# Antibody Fv against ketohydroxyglutarate aldolase: mutant log

The target is ketohydroxyglutarate aldolase from Pseudonocardiaceae; the chain used may be a single domain of it. The binder is an antibody Fv, a VH paired with a VL, numbered sequentially along each chain.

Target: MDKVVVSVADDSLSQLTAVVAALREAGLEVDDVLEALGMVTGSIAPEALGTLKDVPGVADVERQRVLRLPPS

Starting design: VH: EVQLVESGGGLVQPGGSLRLSCAASGFTTSIPFTHWVRQAPGKGLEWVASIRDNIGRISYADSVKGRFTISADTSKNTAYLQMNSLRAEDTAVYYCARLEVYFTVEGTVHLVYYWGQGTLVTVSS VL: DIQMTQSPSSLSASVGDRVTITCRASQSVSDKYLAWYQQKPGKAPKLLIYSASILQSGVPSRFSGSRSGTDFTLTISSLQPEDFATYYCQQLQYGMRLTFGQGTKVELK

Co-folded model of the target and the binder:
Amino acid sequence: MDKVVVSVADDSLSQLTAVVAALREAGLEVDDVLEALGMVTGSIAPEALGTLKDVPGVADVERQRVLRLPPS
Amino acid sequence: EVQLVESGGGLVQPGGSLRLSCAASGFTTSIPFTHWVRQAPGKGLEWVASIRDNIGRISYADSVKGRFTISADTSKNTAYLQMNSLRAEDTAVYYCARLEVYFTVEGTVHLVYYWGQGTLVTVSS
Amino acid sequence: DIQMTQSPSSLSASVGDRVTITCRASQSVSDKYLAWYQQKPGKAPKLLIYSASILQSGVPSRFSGSRSGTDFTLTISSLQPEDFATYYCQQLQYGMRLTFGQGTKVELK
């Protein structure tokens, strides 16, 4: 499972709930919805990662960079 | 080490223009959120504008809409604030602040801001 | 829009005192969007607390953050001479808008 961040396109932010549902249908295990930032975080099987980019309303998909907590 | 360095402040007459820059270095996130925040002498912090570069999402405070333009150049890791039609009440120290999104191994999300040292803009006759 | 009402606007205290500063949000705000800052004259704001209660690296453990309902609280358990400063709460709201409390100036009594 890969930890990812999905960025939602500006013109799709009013439909964030629908975008989240479509991401779940594409195999994303949603961890958090960062509504103020227009981002959805979660986990996906590596072989399904490419399908997230095809979900309507998705502007970008990136892997999470895990840090212990913020660099001083 | 992460750093933000603002530049471009100075003395300008009412109605004039200035362009501020915020150069970022040492950041590891690929989805930068940059804010401009100002502080008039003896006053509190006032948000001015925000940009999510790469996606181009922009927001402005009502007090600057139509006069200020925020932009970014991802290849230079730099954000800009173009300030036109400047007024005396725009006199302030202008800070840039950059949001980093951090993830724990448990998947918890933390939002952490880093600030530059500020650049002074003085609008006076 | 969400307003942050910070209180008190100023306070006088002695070294060793327990200091409490409150920001009330006009509506519900997730902890992840709430931060506290310290600012000294001529300096940029310094992050103290993020996610409402987590100390930034290098911040002394006498600082703490907590929440009760829509009230967010910064506490300094035993005030030190270097803690005389102005404190701000900040939240991030929809549309990437930042909102700051009005500030609390902590002065030597």
């Amino acid at each position: 499972m890969d930890k990812v961040v999905v960025s939602v396109a500006d013109d799709s932010l009013s439909q964030l709930t629908a975008v989240v549902a479509a991401l779940r249908e594409a195999g994303l295990e949603v961890d958090d919805v960062l509504e103020a930032l227009g981002m959805v975080t979660g986990s996906i099987a590596p072989e399904a990662l490419g399908t997230l980019k095809d979900v309507p309303g998705v502007a970008d998909v990136e892997r999470q960079r895990v840090l212990r907590l913020p660099p001083s | 080490e992460v750093q933000l360095v603002e530049s471009g402040g100075g003395l300008v007459q009412p109605g004039g223009s200035l362009r501020l820059s915020c150069a970022a270095s040492g950041f590891t996130t690929s989805i930068p959120f940059t804010h401009w925040v100002r502080q008039a002498p003896g006053k509190g912090l006032e948000w001015v504008a925000s940009i999510r570069d790469n996606i181009g999402r922009i927001s402005y405070a009502d007090s600057v809409k139509g006069r200020f333009t925020i932009s970014a150049d991802t290849s230079k890791n730099t954000a800009y604030l173009q300030m036109n039609s400047l007024r005396a009440e725009d006199t302030a120290v202008y800070y840039c602040a950059r949001l980093e999104v951090y993830f724990t191994v448990e998947g918890t999300v933390h939002l952490v801001y880093y600030w530059g040292q500020g650049t002074l803009v003085t609008v006076s006759s | 829009d969400i307003q942050m009402t910070q209180s008190p606007s100023s306070l006088s205290a002695s070294v060793g005192d327990r200091v409490t500063i409150t920001c009330r949000a006009s509506q519900s705000v997730s902890d992840k969007y709430l931060a506290w800052y310290q600012q000294k004259p001529g300096k940029a704001p310094k992050l103290l607390i993020y996610s409402a209660s987590i100390l930034q690296s290098g911040v002394p453990s006498r600082f703490s953050g907590s929440r009760s309902g829509t009230d967010f609280t910064l506490t300094i358990s035993s005030l030190q001479p270097e803690d005389f400063a102005t404190y701000y709460c900040q939240q991030l709201q929809y549309g990437m808008r930042l909102t700051f409390g009005q500030g609390t100036k902590v002065e030597l009594k």

All structures here, and the direction of every binding change, come from computation; no measurement has confirmed them.

## The site

The target surface is largely greasy, with Val5, Leu34, Leu37, Met39, Leu67 and Leu69 exposed to the binder. Charged residues surround this patch: Asp10, Asp32, Glu35, Glu62 and Arg65.

In the starting model, VH does most of the work. Ile31 and Phe33 in CDR-H1 sit on target Val5, Leu37 and Met39. In CDR-H2, Arg52 hydrogen-bonds to target Ser7 and Arg57 lies along target Asp10 and Leu13. CDR-H3 covers the greasy centre with Leu99, Val101, Tyr102, Phe103, Val109, His110 and Leu111. VL closes one edge: its Lys32 pairs with target Asp32, its Tyr33 hydrogen-bonds to the backbone of target Glu35, and its Leu92 rests on target Ala36 and Leu37.

Each mutant below is compared with the working design, the best one so far.

## 1. p.Thr29Ser/p.Ser30His (VH)

This mutant changes two neighbours in CDR-H1, and it is predicted to bind about as well as the working design, which stays in place. Ser30 starts with a hydrogen bond to target Glu62; His30 gives that up and rests against the same residue instead. Thr29 only grazes target Arg65, and Ser29 has no lasting contact. One polar contact is exchanged for another at the rim, which probably explains the small effect.

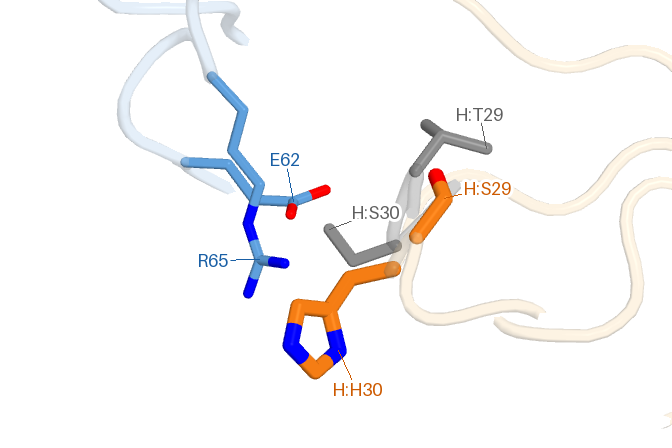
Close-up of p.Ser30His and p.Thr29Ser in VH near target Glu62 and Arg65, with old side chains gray, new ones orange and target residues blue. The close-ups each come from a single predicted structure, whose polar contacts are dashed; some don't hold up in repeat predictions, and the text doesn't count them.

## 2. p.Ser30His/p.Tyr102Ile/p.Thr108Ser (VH)

One change in CDR-H1 joins two in CDR-H3, and the modelled interface is on balance unchanged, so the working design stands. His30 now reaches target Arg65 rather than Glu62. Tyr102 lies across target Leu67, Pro70 and Pro71, whereas Ile102 keeps only Leu67. Position 108 touches nothing steadily with either residue. The greasy contact with Leu67 survives the loss of the aromatic ring, which may be why little is lost.

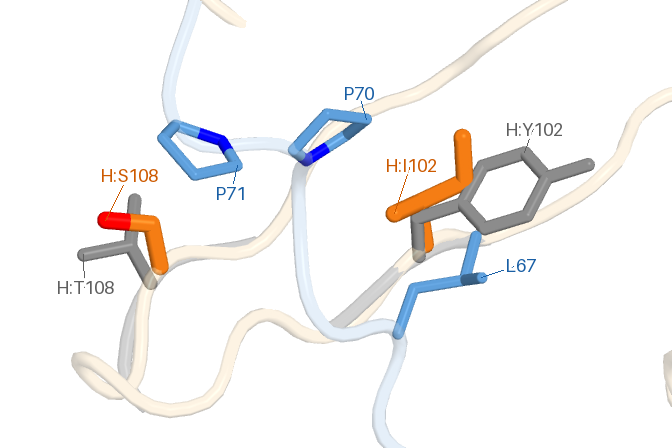
Close-up of p.Tyr102Ile and p.Thr108Ser in VH, with target Leu67, Pro70 and Pro71.

## 3. p.Thr29Val/p.Asn54Lys/p.Val109Pro (VH)

This mutant changes one residue in each VH CDR. It outperforms the working design in silico and replaces it. The clearest new contact is in CDR-H2: Asn54 touches nothing steadily, while Lys54 forms salt bridges with target Asp60 and Glu62. A positive charge facing two acids is a plausible source of the gain, though the three changes are not separated. Pro109 stays on target Leu34 as Val109 did, and Val29 still only grazes Arg65.

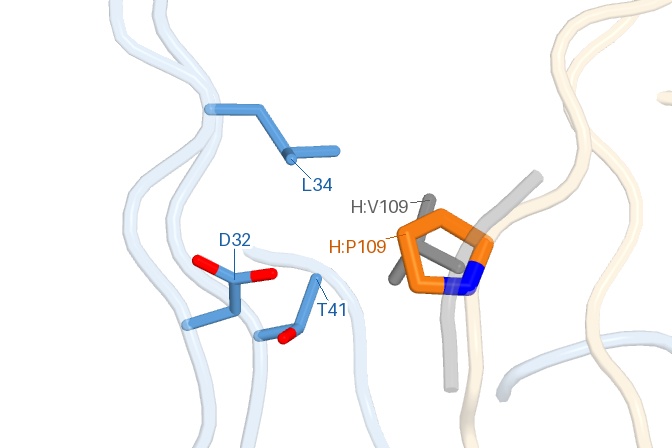
Close-up of p.Val109Pro in VH, with target Asp32, Leu34 and Thr41.

## 4. p.Arg52Gln/p.Leu99Trp/p.Leu111Ala (VH)

With one change in CDR-H2 and two in CDR-H3, this mutant is expected to be a weaker binder, and it is dropped. Gln52 keeps the hydrogen bond to target Ser7, and Trp99 remains on target Leu37. Ala111, however, no longer reaches Leu37, where Leu111 had packed. VH Arg57 also loses its packing on target Asp10. The short alanine side chain probably leaves the greasy centre less well covered, but the larger Trp99 could contribute too.

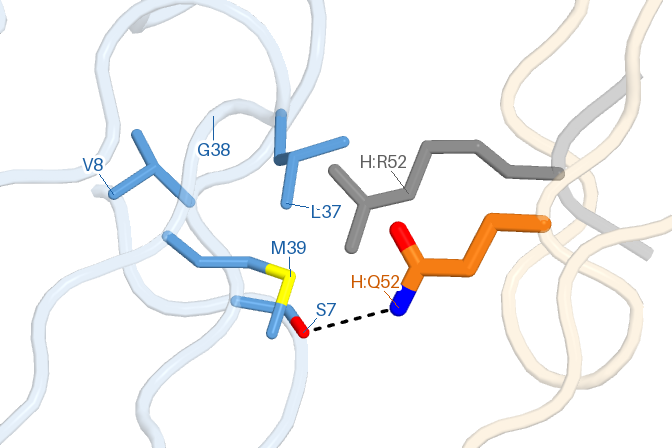
Close-up of p.Arg52Gln in VH, with target Ser7, Val8, Leu37, Gly38 and Met39.

## 5. p.Thr28Ile/p.Phe33Tyr/p.Leu99Tyr (VH)

Here two changes in CDR-H1 accompany one in CDR-H3, and the mutant underperforms in silico by a wide margin. The working design is kept. The contacts alone don't explain this: Tyr33 still covers target Leu37 and Met39, Tyr99 still meets Leu37, and Ile28 even gains packing on target Leu67 and a hydrogen bond from its backbone to Arg65. One possible cost is that two new hydroxyl groups are placed against a greasy surface.

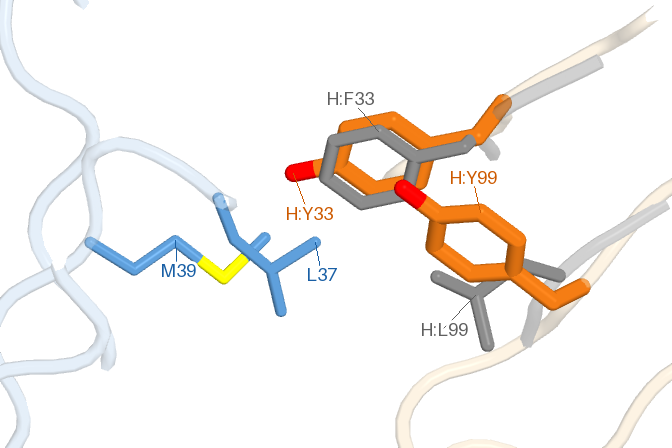
Close-up of p.Phe33Tyr and p.Leu99Tyr in VH, with target Leu37 and Met39.

## 6. p.Leu111Ile (VH) with p.Gln93Thr (VL)

One change falls in CDR-H3 and the other in CDR-L3. The mutant is level with the working design as a predicted binder, so nothing is carried forward. Ile111 packs on target Leu37 just as Leu111 does, which fits two greasy side chains of equal size. In VL, Thr93 grazes target Ala36 as lightly as Gln93 did. Elsewhere, Lys54 loses its salt bridge with Glu62 while Val101 and Phe103 of VH pick up contacts, with no clear net effect.

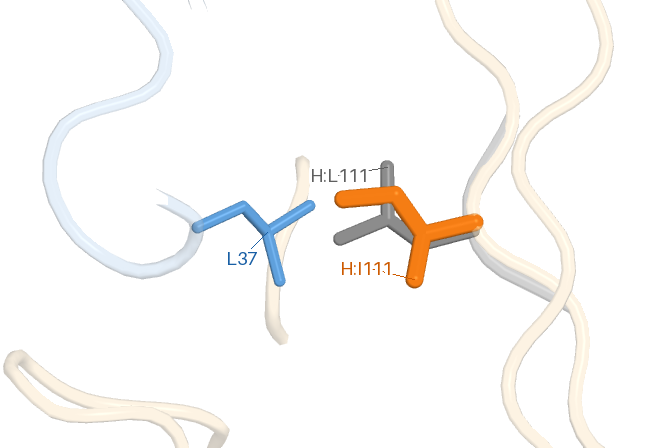
Close-up of p.Leu111Ile in VH, with target Leu37.

## 7. p.Ser30Asn (VH) with p.Tyr50Glu (VL)

This mutant pairs a CDR-H1 change with one in the VL framework, and its predicted binding is essentially the same. The working design remains. Ser30 hydrogen-bonds to target Glu62, whereas Asn30 only brushes it. In VL, neither Tyr50 nor Glu50 has a steady contact in these models. Losing one polar contact at the rim seems to cost little here.

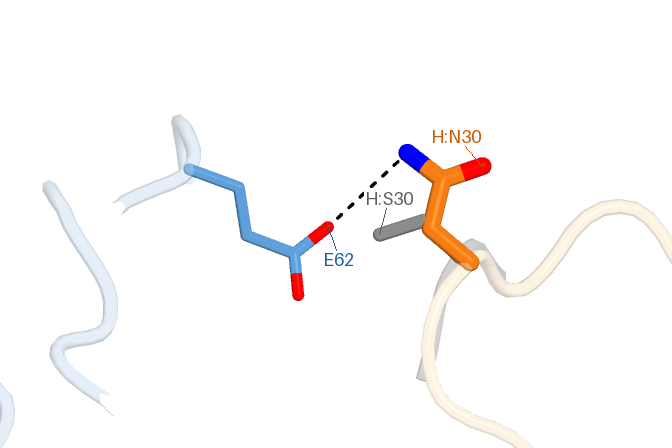
Close-up of p.Ser30Asn in VH, with target Glu62.

## 8. p.His110Leu (VH) with p.Leu92Val (VL)

These changes lie in CDR-H3 and CDR-L3. The modelled interface improves by a large margin, and the mutant becomes the new working design. His110 has no steady contact in the preceding model, while Leu110 packs on target Leu67 and Leu69. A greasy side chain suits that greasy pair, which likely helps. Val92 keeps target Leu37 but gives up Ala36. Nearby in VH, Glu100 gains a salt bridge with target Arg65, Tyr102 packs on the same arginine, and Val101 settles on Met39. The two changes are not tested apart, so the credit is shared.

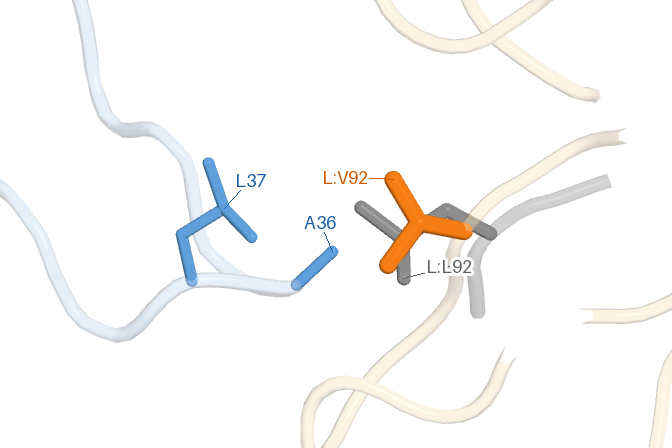
Close-up of p.Leu92Val in VL, with target Ala36 and Leu37.

## 9. p.Leu99Phe/p.Phe103Ala (VH) with p.Tyr33Val (VL)

Two changes in CDR-H3 meet one in CDR-L1, and the result is a far poorer predicted binder, so the working design stays. Phe103 fills the space over target Val5, Thr41 and Gln64; Ala103 touches Lys3 instead and bonds to Gln64 through its backbone. Val33 in VL loses the hydrogen bond to the backbone of Glu35, though it still packs on Ala36 and adds Leu37. Phe99 holds on to Leu37. The salt bridge between VH Glu100 and target Arg65 also disappears. Loss of the large ring at 103 is a likely contributor, but not an isolated one.

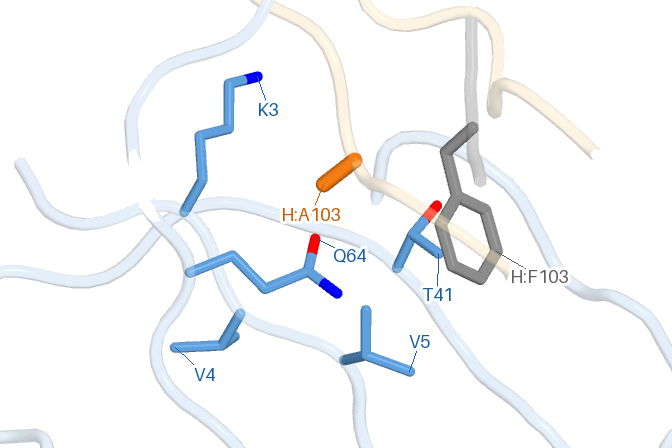
Close-up of p.Phe103Ala in VH, the old binder laid onto the new pose, with target Lys3, Val4, Val5, Thr41 and Gln64.

## 10. p.Val29Ser/p.Arg52Asn/p.Thr104Ser (VH)

This mutant has one change in each VH CDR and is predicted to perform on a par with the working design, which is retained. Arg52 hydrogen-bonds to target Ser7, and the shorter Asn52 has no steady contact. Ser30 regains a hydrogen bond to target Glu62, which may offset the loss. Positions 29 and 104 make only light contacts before and after.

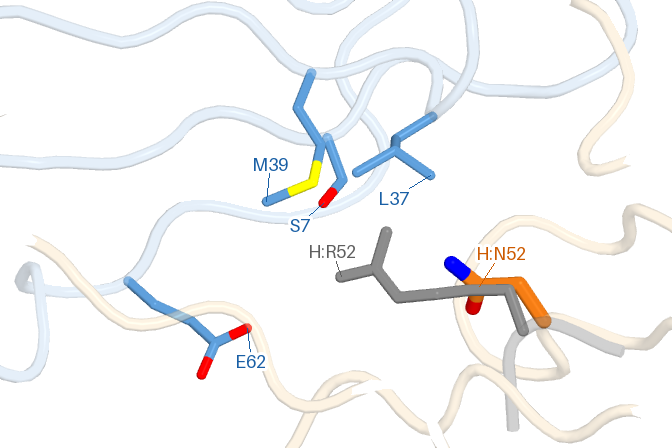
Close-up of p.Arg52Asn in VH, with target Ser7, Leu37, Met39 and Glu62.

## 11. p.Ile55Val/p.Val101Ala/p.Leu111Tyr (VH)

One change in CDR-H2 and two in CDR-H3 make a mutant expected to be a much weaker binder; it is not kept. Val55 still packs on target Ala59. Ala101 loses Met39, and Tyr111 leaves Leu37 for Leu34 and Thr41, with hydrogen bonds to Asp32 and Thr41. The new polar contacts probably don't repay the greasy ones lost. Neighbours shift too: Pro109 moves from Leu34 to Asp32, and Leu110 loses Leu67.

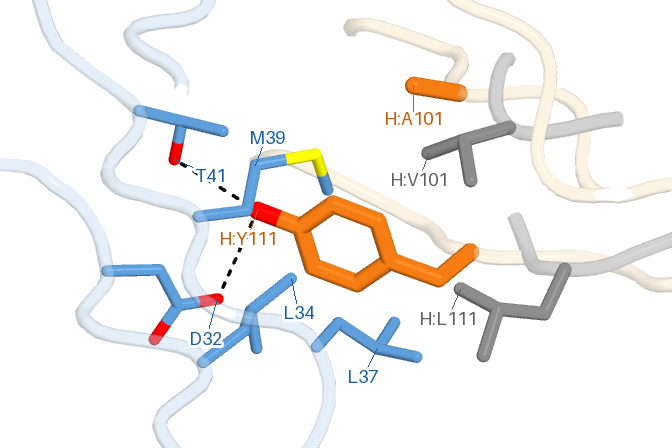
Close-up of p.Leu111Tyr and p.Val101Ala in VH, with target Asp32, Leu34, Leu37, Met39 and Thr41.

## 12. p.Ser30Gly/p.Arg57Ala/p.Leu99Val (VH)

With a change in each VH CDR, this mutant underperforms in silico, and the working design holds. Arg57 has a salt bridge with target Asp10, hydrogen bonds to the backbone of Val8 and Leu37, and packing on Leu13; Ala57 retains only packing on Asp10. Val99 no longer reaches Leu37, and Gly30 touches nothing steadily. The salt bridge from VH Glu100 to Arg65 is lost as well. Smaller side chains at 57 and 99 probably leave the surface less covered, but their shares can't be separated.

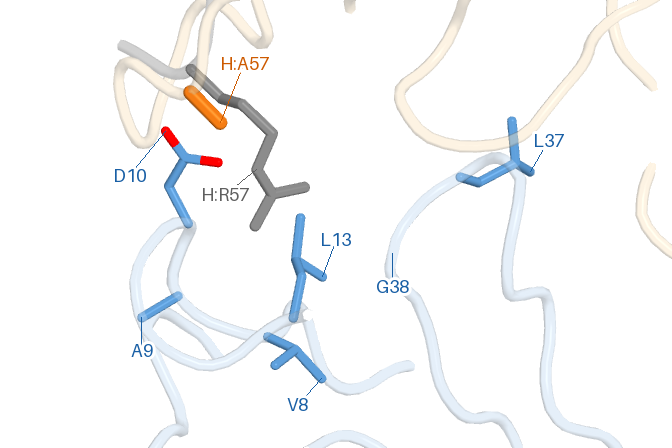
Close-up of p.Arg57Ala in VH, with target Val8, Ala9, Asp10, Leu13, Leu37 and Gly38.

## 13. p.Tyr102Lys/p.Phe103Tyr/p.Leu110Val (VH)

All three changes are in CDR-H3, and the modelled interface deteriorates sharply. The working design is unchanged. Lys102 keeps target Leu67 but loses Arg65, perhaps because two positive charges repel. Tyr103 gains hydrogen bonds to Asp31, Thr41 and the backbone of Gly42, yet gives up Val5 and Gln64. Val110 merely grazes Leu67, where Leu110 packs on both Leu67 and Leu69.

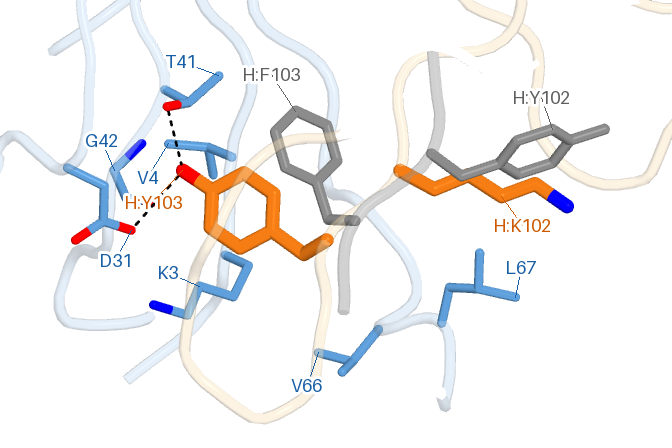
Close-up of p.Phe103Tyr and p.Tyr102Lys in VH, with target Lys3, Val4, Asp31, Thr41, Gly42, Val66 and Leu67.

## 14. p.Val29Tyr/p.Ser30Phe/p.Arg57Gln (VH)

Two CDR-H1 changes and one in CDR-H2 leave predicted binding roughly where it was, so the working design continues. Gln57 loses the salt bridge with target Asp10 and the hydrogen bonds to the backbone of Val8 and Leu37, keeping only its packing on Asp10. Phe30 grazes Glu62 and Arg65 as Ser30 did, and Tyr29 has no steady contact. These contacts don't show what makes up for the loss at 57.

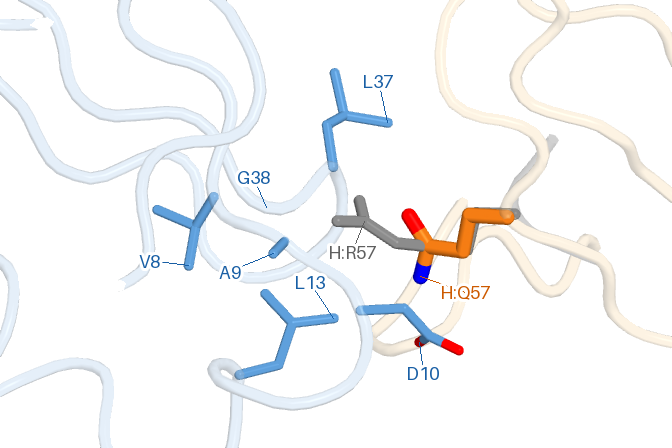
Close-up of p.Arg57Gln in VH, with target Val8, Ala9, Asp10, Leu13, Leu37 and Gly38.

## 15. p.Leu110Asn (VH) with p.Leu92Ala's successor position, p.Val92Ala (VL)The VL change starts from valine, the residue the working design now carries at 92. This mutant alters CDR-H3 and CDR-L3 together and is a far poorer predicted binder, so the working design is kept. Asn110 only skims target Leu67, where Leu110 packs on Leu67 and Leu69. Ala92 has no steady contact, while Val92 sits on Leu37. Other contacts go too: VH Leu99 with Leu37, VL Tyr33 with the backbone of Glu35, and VL Ile54 with Leu69. A polar side chain at 110 and a very small one at 92 both suit greasy neighbours poorly, which probably contributes.

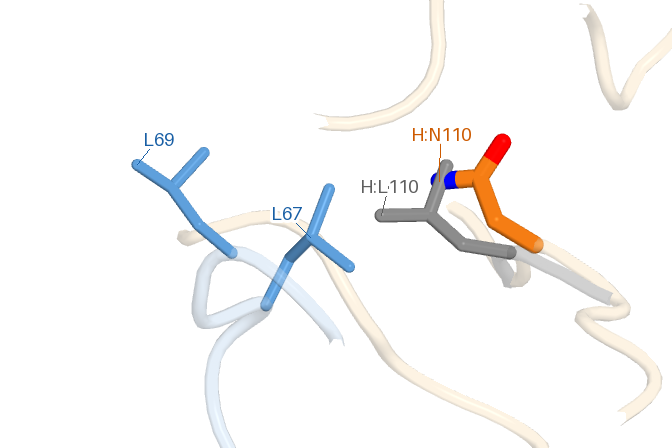
Close-up of p.Leu110Asn in VH, with target Leu67 and Leu69.

## The final design

The best design overall is the mutant from section 8. Relative to the start it carries p.Thr29Val/p.Asn54Lys/p.Val109Pro/p.His110Leu in VH and p.Leu92Val in VL, and it is expected to be a much stronger binder than the starting design. Lys54 has no steady contact in its final model, so the salt bridges seen earlier are not a settled explanation.

Final design: VH: EVQLVESGGGLVQPGGSLRLSCAASGFTVSIPFTHWVRQAPGKGLEWVASIRDKIGRISYADSVKGRFTISADTSKNTAYLQMNSLRAEDTAVYYCARLEVYFTVEGTPLLVYYWGQGTLVTVSS VL: DIQMTQSPSSLSASVGDRVTITCRASQSVSDKYLAWYQQKPGKAPKLLIYSASILQSGVPSRFSGSRSGTDFTLTISSLQPEDFATYYCQQVQYGMRLTFGQGTKVELK

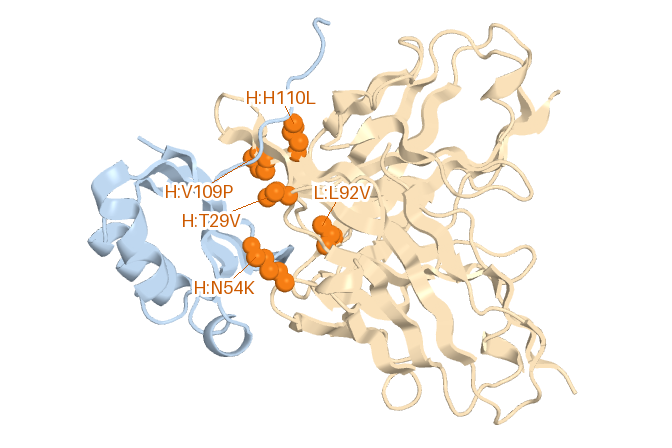
The whole final complex, target pale blue and binder pale orange, with side chains that differ from the start shown as orange spheres.

## What this target wants from a binder

The predictions favor a greasy CDR-H3 over the target's greasy centre. VH 110 is best supplied with leucine, facing Leu67 and Leu69: valine and asparagine both appear in much weaker mutants, though never alone. VH 111 wants a leucine or isoleucine on Leu37; alanine and tyrosine accompany losses. Leucine is also the safest choice at VH 99, since tryptophan, tyrosine, phenylalanine and valine all occur in weaker mutants, again with other changes present.

Phenylalanine is favored at VH 103, over Val5 and Thr41, and at VH 33, over Leu37 and Met39. Valine at VH 101 suits Met39. At VL 92, valine is preferred to alanine, with the same caution about combined changes.

The rim is more forgiving. VH 29 and 30 accept varied side chains, and VH 52 tolerates asparagine despite the lost hydrogen bond to Ser7. Arg57 makes a rich set of contacts with Asp10 and its surroundings, yet glutamine is tolerated there; alanine appears only in a weaker mutant. Tyr102 can become isoleucine, but lysine beside Arg65 looks risky.

In short, the predictions favor keeping the centre greasy and well filled, and avoiding polar or undersized side chains there, even when they offer new hydrogen bonds.